# A helical minibinder, one side chain at a time

The starting design was a 70-residue minibinder that laid its first and third helices against a helix-turn-helix protein from *Insolitispirillum peregrinum*.

Target sequence: MVCTMSDDLSARIRAIIGGQSVRSFALGAGVAPSTLQSILSGNRPTLDTLIAIARAGRVSIDWLATGQDMPRSSSVSTMPVVLDEDLLGRVVEGIRRVYKEVGAAISDRDVGRLAARIYADLSDAYEDPDERAIGLKMALQHLRRDLQGVPLPAGMASGKRLA

Starting design: SITLDEFVVMQVDFLVYSEALPTRRERRRALRDFAREYKRQWPRLPREEYRAQRKVGRHYFRQLRRIAAR

Predicted starting complex, target first:
Amino acid sequence: MVCTMSDDLSARIRAIIGGQSVRSFALGAGVAPSTLQSILSGNRPTLDTLIAIARAGRVSIDWLATGQDMPRSSSVSTMPVVLDEDLLGRVVEGIRRVYKEVGAAISDRDVGRLAARIYADLSDAYEDPDERAIGLKMALQHLRRDLQGVPLPAGMASGKRLA
Amino acid sequence: SITLDEFVVMQVDFLVYSEALPTRRERRRALRDFAREYKRQWPRLPREEYRAQRKVGRHYFRQLRRIAAR
């Protein structure tokens, strides 16, 4: 199996593009839309094109080319992502509040890891502040259920108990 | 009427519940139950929340469909 990189590459590029059009992503990356379409169809990119795609997708070249998961900041120094400090602060505040409410302990390091994940998920999924506010409520409720266990959804009945 | 916080709890509880179900059949049923309850509760959500919640809800349906397809 010699062509697994091309198939994996197309899949990783599609994941980076997400809900954007191929044309919109290509223009933002500085790549001709026809070139990006060709790569998604299985053609090999030039090195310059691969670098452009990685930068636009804010991923390391190593991850894009091979699928190895490297820390973002350690492998590729691309354009800095503009940090929404207010959103990050609200994420951290929310995490701390959830842990306090459930009576669970969390280290500062783990707060940082969790906040980075939640912040990234919200930033990637939503551009709009109202959407991000709802998304944060969803993420914090997930965290709460991870710590407390699952109640039954509203409108559903399950009488099953295991002693 | 339903508050946004209650609507959020409903959505999250369905996802967490669905993830815990052992069979594909059960997860697909949970997806259908979620869709029914989402539609039932939607008119009760304050109108100013509709635009943002519609986007969030589409992402949540996508996640539930992935769980149901496992």
């Amino acid at each position: 199996m010699v062509c697994t990189m091309s198939d994996d590459l197309s899949a990783r590029i599609r994941a980076i593009i997400g809900g954007q059009s191929v044309r919109s992503f290509a223009l933002g990356a500085g790549v001709a839309p026809s070139t990006l379409q060709s790569i998604l169809s299985g053609n090999r990119p030039t090195l310059d094109t691969l670098i452009a795609i990685a930068r636009a997708g804010r991923v390391s070249i190593d991850w894009l080319a091979t699928g190895q998961d490297m820390p973002r900041s350690s492998s590729v120094s691309t354009m800095p992502v503009v940090l929404d400090e207010d959103l990050l602060g609200r994420v951290v505040e929310g995490i701390r509040r959830v842990y306090k409410e459930v009576g669970a302990a969390i280290s500062d390091r783990d707060v940082g890891r969790l906040a980075a994940r939640i912040y990234a998920d919200l930033s990637d999924a939503y551009e709009d502040p109202d959407e991000r506010a709802i998304g944060l409520k969803m993420a914090l409720q997930h965290l709460r259920r991870d710590l407390q266990g699952v109640p039954l959804p509203a409108g559903m009945a399950s009488g099953k108990r295991l002693a | 009427s339903i508050t946004l916080d209650e609507f959020v709890v409903m959505q999250v509880d369905f996802l967490v519940y669905s993830e815990a179900l052992p069979t594909r059949r059960e997860r697909r049923r949970a997806l259908r139950d979620f869709a029914r309850e989402y539609k039932r509760q939607w008119p009760r959500l304050p109108r100013e929340e509709y635009r943002a919640q519609r986007k969030v809800g589409r992402h949540y349906f996508r996640q539930l469909r992935r769980i149901a397809a496992r």

All the structures and outcomes described here were computed, and none was measured in an experiment.

Along the binder's helix 1, L4, V8, V9, Q11, V12 and L15 covered a helical stretch of the target made of I134, K137, M138, Q141 and H142. Binder D5 and D13 formed salt bridges with target K137 and R145, while binder V16 and Y17 reached a target loop.

On helix 3, binder R51, A52 and K55 met an acidic patch around target D130 and E131. Binder V56 and H59 leaned on target Y126, and binder Y60 lay against target M138 and H142. Throughout, residues numbered above 70 belong to the target. Each mutation was made in the best design so far, called the current lead.

## Along the contact helices

Against the target, the V12Y design was predicted to perform far worse than the starting design. In helix 1, V12 had nestled among target M138, Q141 and H142, but with tyrosine there the binder could not be placed reliably. A phenol ring was probably too much for a space that suited a compact valine.

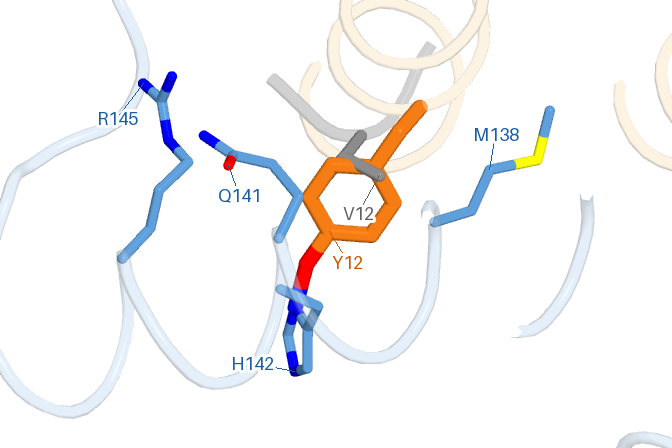
V12Y, with the old side chain in gray, the new one in orange, and target M138, Q141, H142 and R145 in blue. Only one of the repeated predictions is pictured each time, with dashes for its possible hydrogen bonds; the text counts only contacts that most of the models share.

Relative to the current lead, K55R was expected to bind about the same. The helix 3 lysine had touched target Y126 and E131, whereas arginine touched only E131. Both side chains offer a positive charge beside that glutamate, which may be why the swap mattered so little. The starting design stayed in the lead.

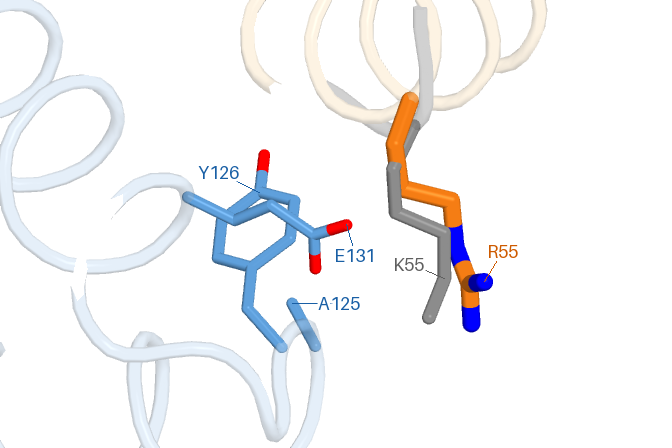
K55R beside target A125, Y126 and E131.

Binding was next modelled for F14W, which hurt it badly. F14, in helix 1, had made no consistent contact with the target, yet the tryptophan design had no dependable bound arrangement. The contacts did not explain this. One possibility is that the larger ring disturbed the binder's own packing.

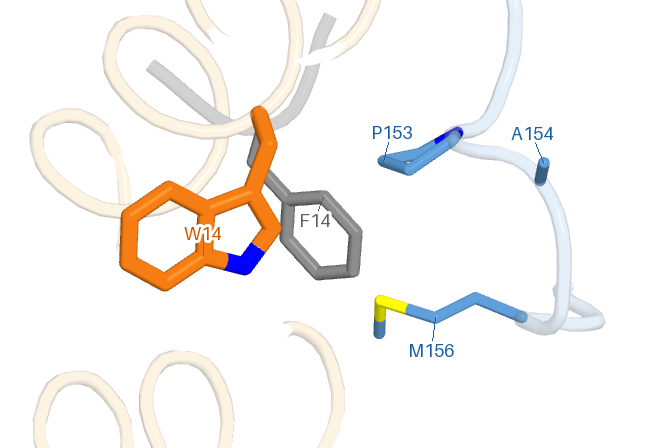
F14W laid onto the earlier design's pose, with target P153, A154 and M156.

Then came E49Y, and predicted binding was enhanced by it. This helix 3 position only grazed target I134, both before and after, and binder R51 lost its salt bridges to target D128 and D130. No new contact accounted for the gain, though removing a negative charge near an acidic patch may have helped. E49Y was carried forward in the new lead.

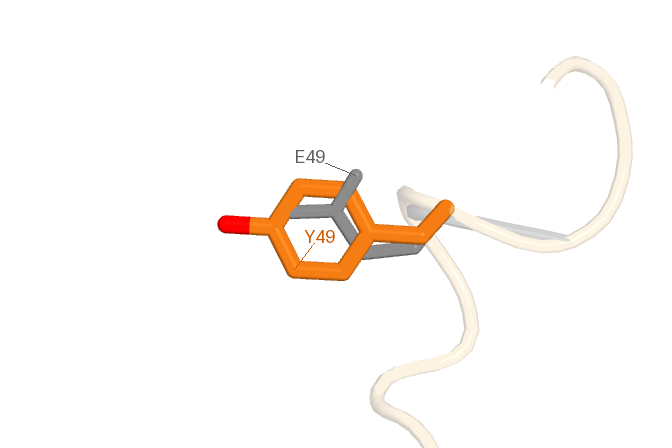
E49Y, with the old binder laid onto the new pose.

## The acidic patch and the surface around target K137

Following A52K, the binder was predicted to hold the target far less tightly. A52, in helix 3, had rested against target D130 and E131. Lysine formed a salt bridge with D130 and traded E131 for I134, but elsewhere binder L15, V56 and H59 lost touch with target H142, E131 and Y126, respectively. The long side chain seemed to gain its charge pair at the expense of the wider fit.

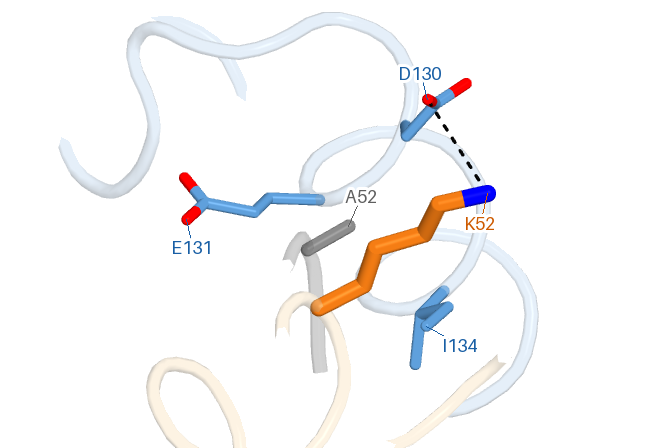
A52K with target D130, E131 and I134.

The D5E design performed on par with the current lead in the predictions. Glutamate preserved the salt bridge from helix 1 to target K137, suggesting that either acid could do the job. Binder A20 also picked up target V150, and R51 regained its bridges to D128 and D130. These extra contacts brought no clear benefit, and D5 stayed.

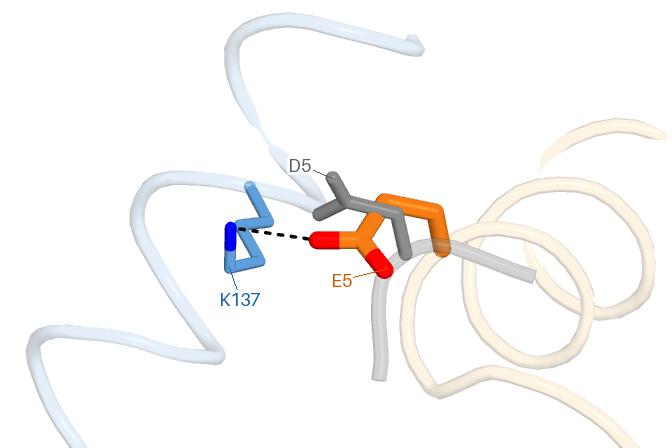
D5E next to target K137.

Compared with the current lead, V8D was expected to bind far worse. V8 had sat in helix 1 against target K137, M138 and Q141, and the aspartate design gave no trustworthy complex. A nearby lysine can make an acid look attractive, but burying a charge beside methionine probably cost more than any pairing could repay.

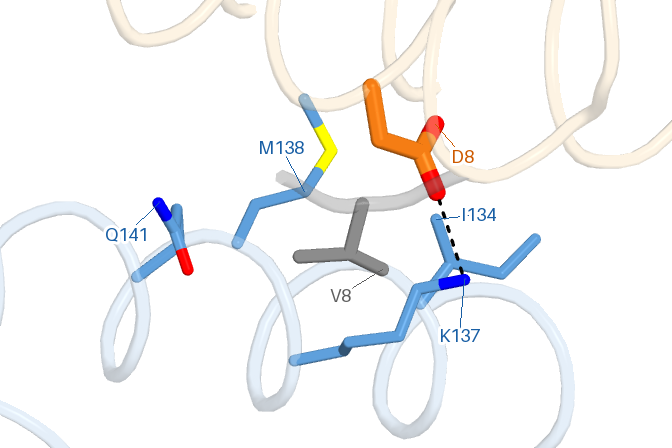
V8D among target I134, K137, M138 and Q141.

Binding was computed for A52V, which hurt it. Valine kept alanine's contacts with target D130 and E131 and added one with I134. As with lysine, reaching more of the target did not make a better design. Helix 3 may have approached too closely here for a branched side chain, and valine is also less comfortable in a helix than alanine.

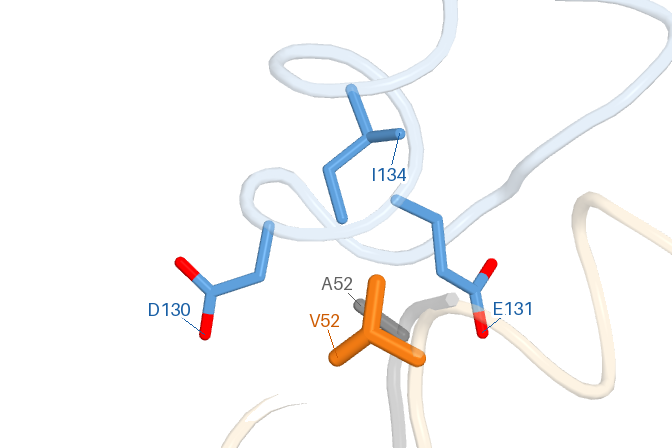
A52V facing target D130, E131 and I134.

With V8Y, modelled binding was sharply diminished. Valine's fit against target K137, M138 and Q141 gave way to a complex too uncertain to interpret. Taken with V8D, this suggested that position 8 needed a side chain both nonpolar and compact. The lead still carried E49Y alone.

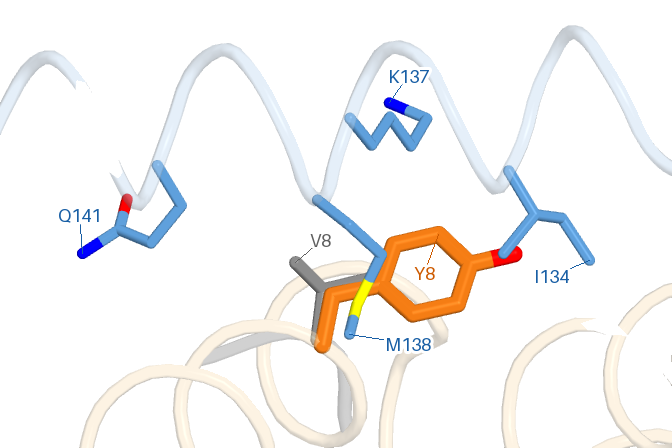
V8Y laid onto the earlier design's pose, with target I134, K137, M138 and Q141.

## From target M138 to the loop

After Y60F, the binder was expected to grip the target more tightly. In the starting design, this helix 3 tyrosine had hydrogen-bonded to target H142, but in the current lead it touched only M138. Phenylalanine kept that contact, and the binder shifted on the target. Shedding a hydroxyl with no target partner plausibly suited the greasy methionine surface. Y60F joined E49Y in the lead.

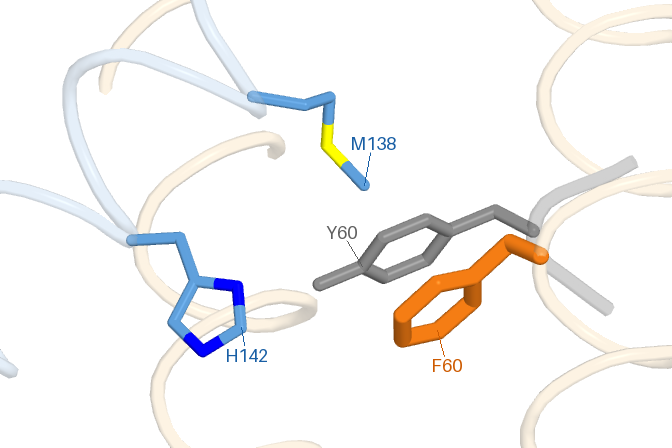
Y60F beside target M138 and H142.

Against the target, the Y17S design was predicted to match the current lead. At the end of helix 1, Y17 had leaned on target loop residues L152 and P153. Serine kept both, hydrogen-bonded to their backbone and also touched A154. Meanwhile, target R161 came up against binder E37 and close to the like-charged R40. The gains and costs may have cancelled, and the mutation was not kept.

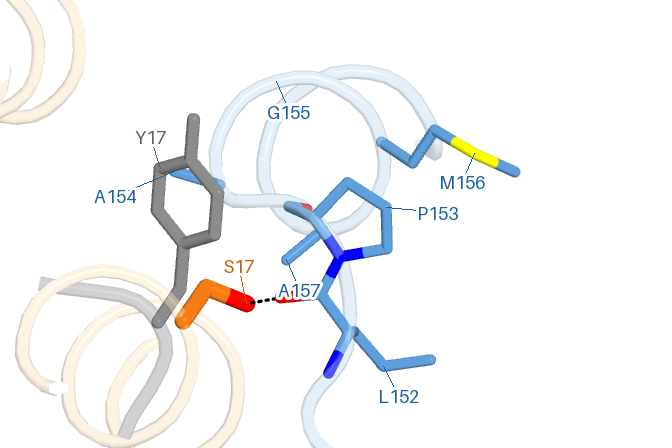
Y17S along the target loop from L152 to A157.

Relative to the current lead, E37L was modelled as binding about equally well. Neither glutamate nor leucine at this helix 2 position held a lasting contact with the target. The binder shifted and its Y17 let go of target L152, at no evident cost. The negative charge appeared dispensable, but the lead was unchanged.

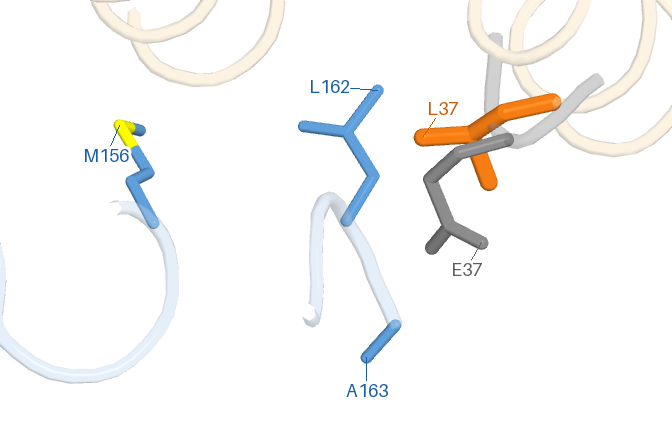
E37L with target M156, L162 and A163.

## Around target I134 and E131

Binding was evaluated for L4M, which neither helped nor hurt in the prediction. Near the start of helix 1, leucine had touched target I134 and K137. Methionine kept only I134, and binder Y17 again lost L152. Another flexible, nonpolar side chain was apparently enough to cover the isoleucine, and L4 was retained.

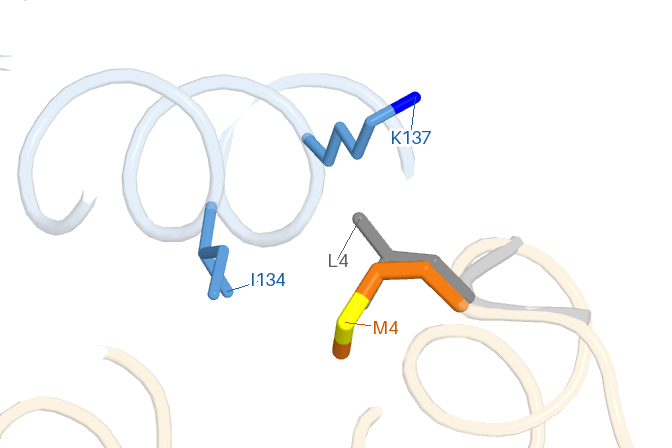
L4M near target I134 and K137.

Next was K55H, and computed binding was essentially unaffected. The helix 3 lysine had rested against target E131. Histidine did the same and added a hydrogen bond to it, while binder V8 lost target Q141. Since histidine is mostly neutral, this result and K55R suggested that a polar neighbor for E131 sufficed, with or without a full charge. K55 stayed.

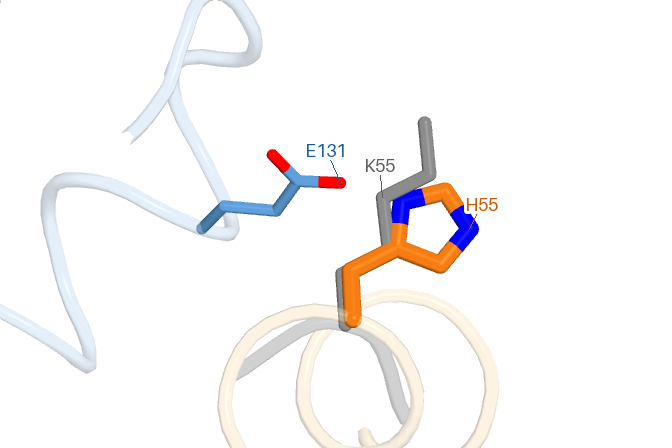
K55H beside target E131.

Following V56R, the binder was predicted to bind much less tightly. From helix 3, V56 had tucked between target Y126, E131 and I134, and with arginine no convincing placement emerged. Although E131 offered an opposite charge, a long, charged side chain probably could not fit a site walled by tyrosine and isoleucine.

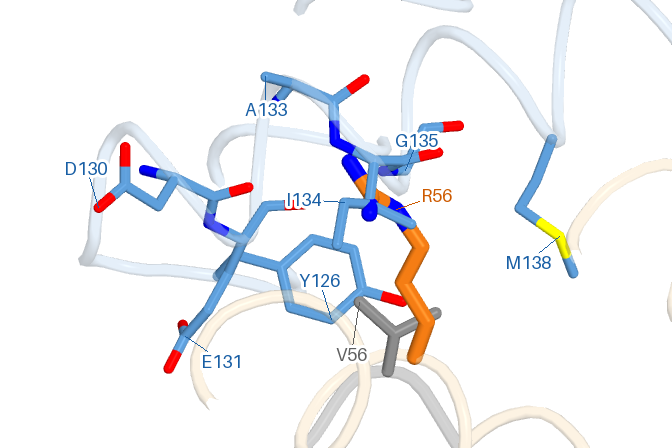
V56R amid target residues including Y126, E131, I134 and M138.

The A52S design performed worse than the current lead in the modelling. Serine touched target D130 and E131 just as alanine had, though binder V8 lost Q141. Bulk alone could not explain this, because serine is barely larger. Across lysine, valine and serine, the likeliest reading was that alanine's mix of small size, nonpolar character and helix preference suited this spot.

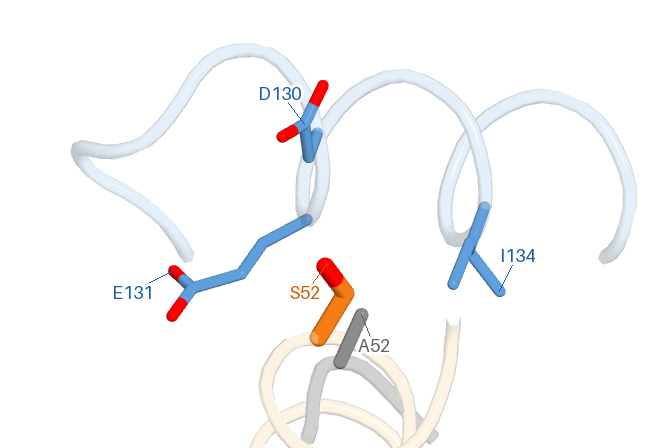
A52S against target D130, E131 and I134.

## Near the loop at target M156

Set against the current lead, Y17E was expected to bind about the same. Tyrosine's contacts with target L152 and P153 disappeared, and glutamate found no stable replacement. Together with Y17S, this implied that the loop contacts at this end of helix 1 contributed little. The lead kept its tyrosine.

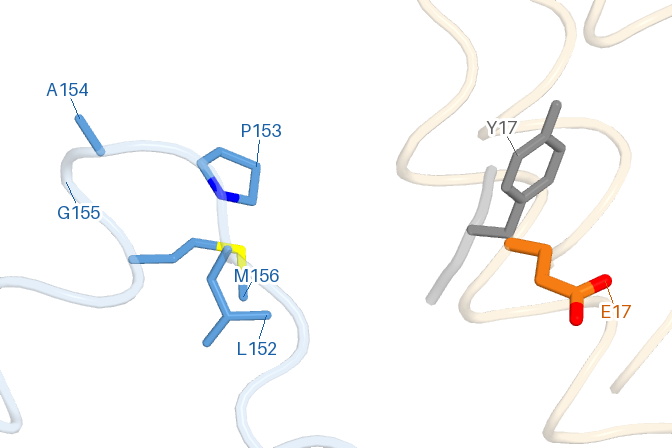
Y17E by the target loop from L152 to M156.

Binding was modelled for E37K, which hurt it severely. Neither side chain made a persistent target contact from helix 2, but the binder shifted, with L4 losing target I134 and Y17 losing target L152. Because leucine had been tolerated here, the added positive charge was a likelier cause than the missing acid. It may have repelled nearby binder arginines such as R40, although the contacts did not establish that.

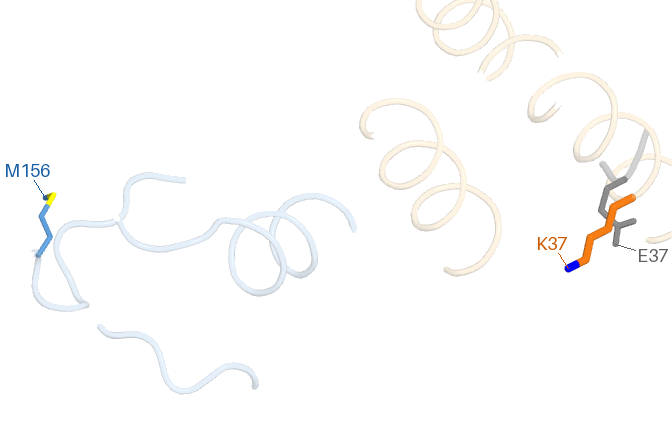
E37K with target M156.

## What this target wants from a binder

The best design combined E49Y and Y60F. It was predicted to bind far better than the starting design, and its interface was modelled with confidence.

Final design: SITLDEFVVMQVDFLVYSEALPTRRERRRALRDFAREYKRQWPRLPREYYRAQRKVGRHFFRQLRRIAAR

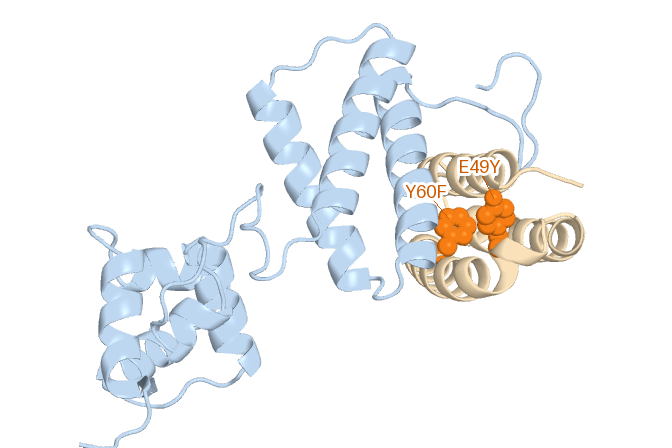
The final complex, with the target in pale blue, the binder in pale orange, and the E49Y and Y60F side chains as orange spheres.

The predictions favored a close, mostly nonpolar fit along the target helix from D130 to H142. On the binder, that meant compact valines at position 8, against target K137, M138 and Q141; at 12, against M138, Q141 and H142; and at 56, against Y126, E131 and I134. Alanine was the best residue tried at 52, facing D130 and E131. Phenylalanine was preferred over tyrosine at 60, beside M138, and tyrosine over glutamate at 49, for reasons the contacts left open.

Around that core, binder D5 and D13 paired with target K137 and R145. Either acid served at position 5, while 13 was never varied. There was also latitude for methionine at 4, serine or glutamate at 17, and arginine or histidine at 55.

The predictions argued against large rings at 8 and 12, and against charges at 8, 52 and 56, even with an opposite charge nearby on the target. They also disfavored tryptophan at 14 and lysine at 37, although neither position had a firm target contact when it was mutated. Overall, they favored preserving the snug fit of the small central side chains over adding salt bridges or hydrogen bonds.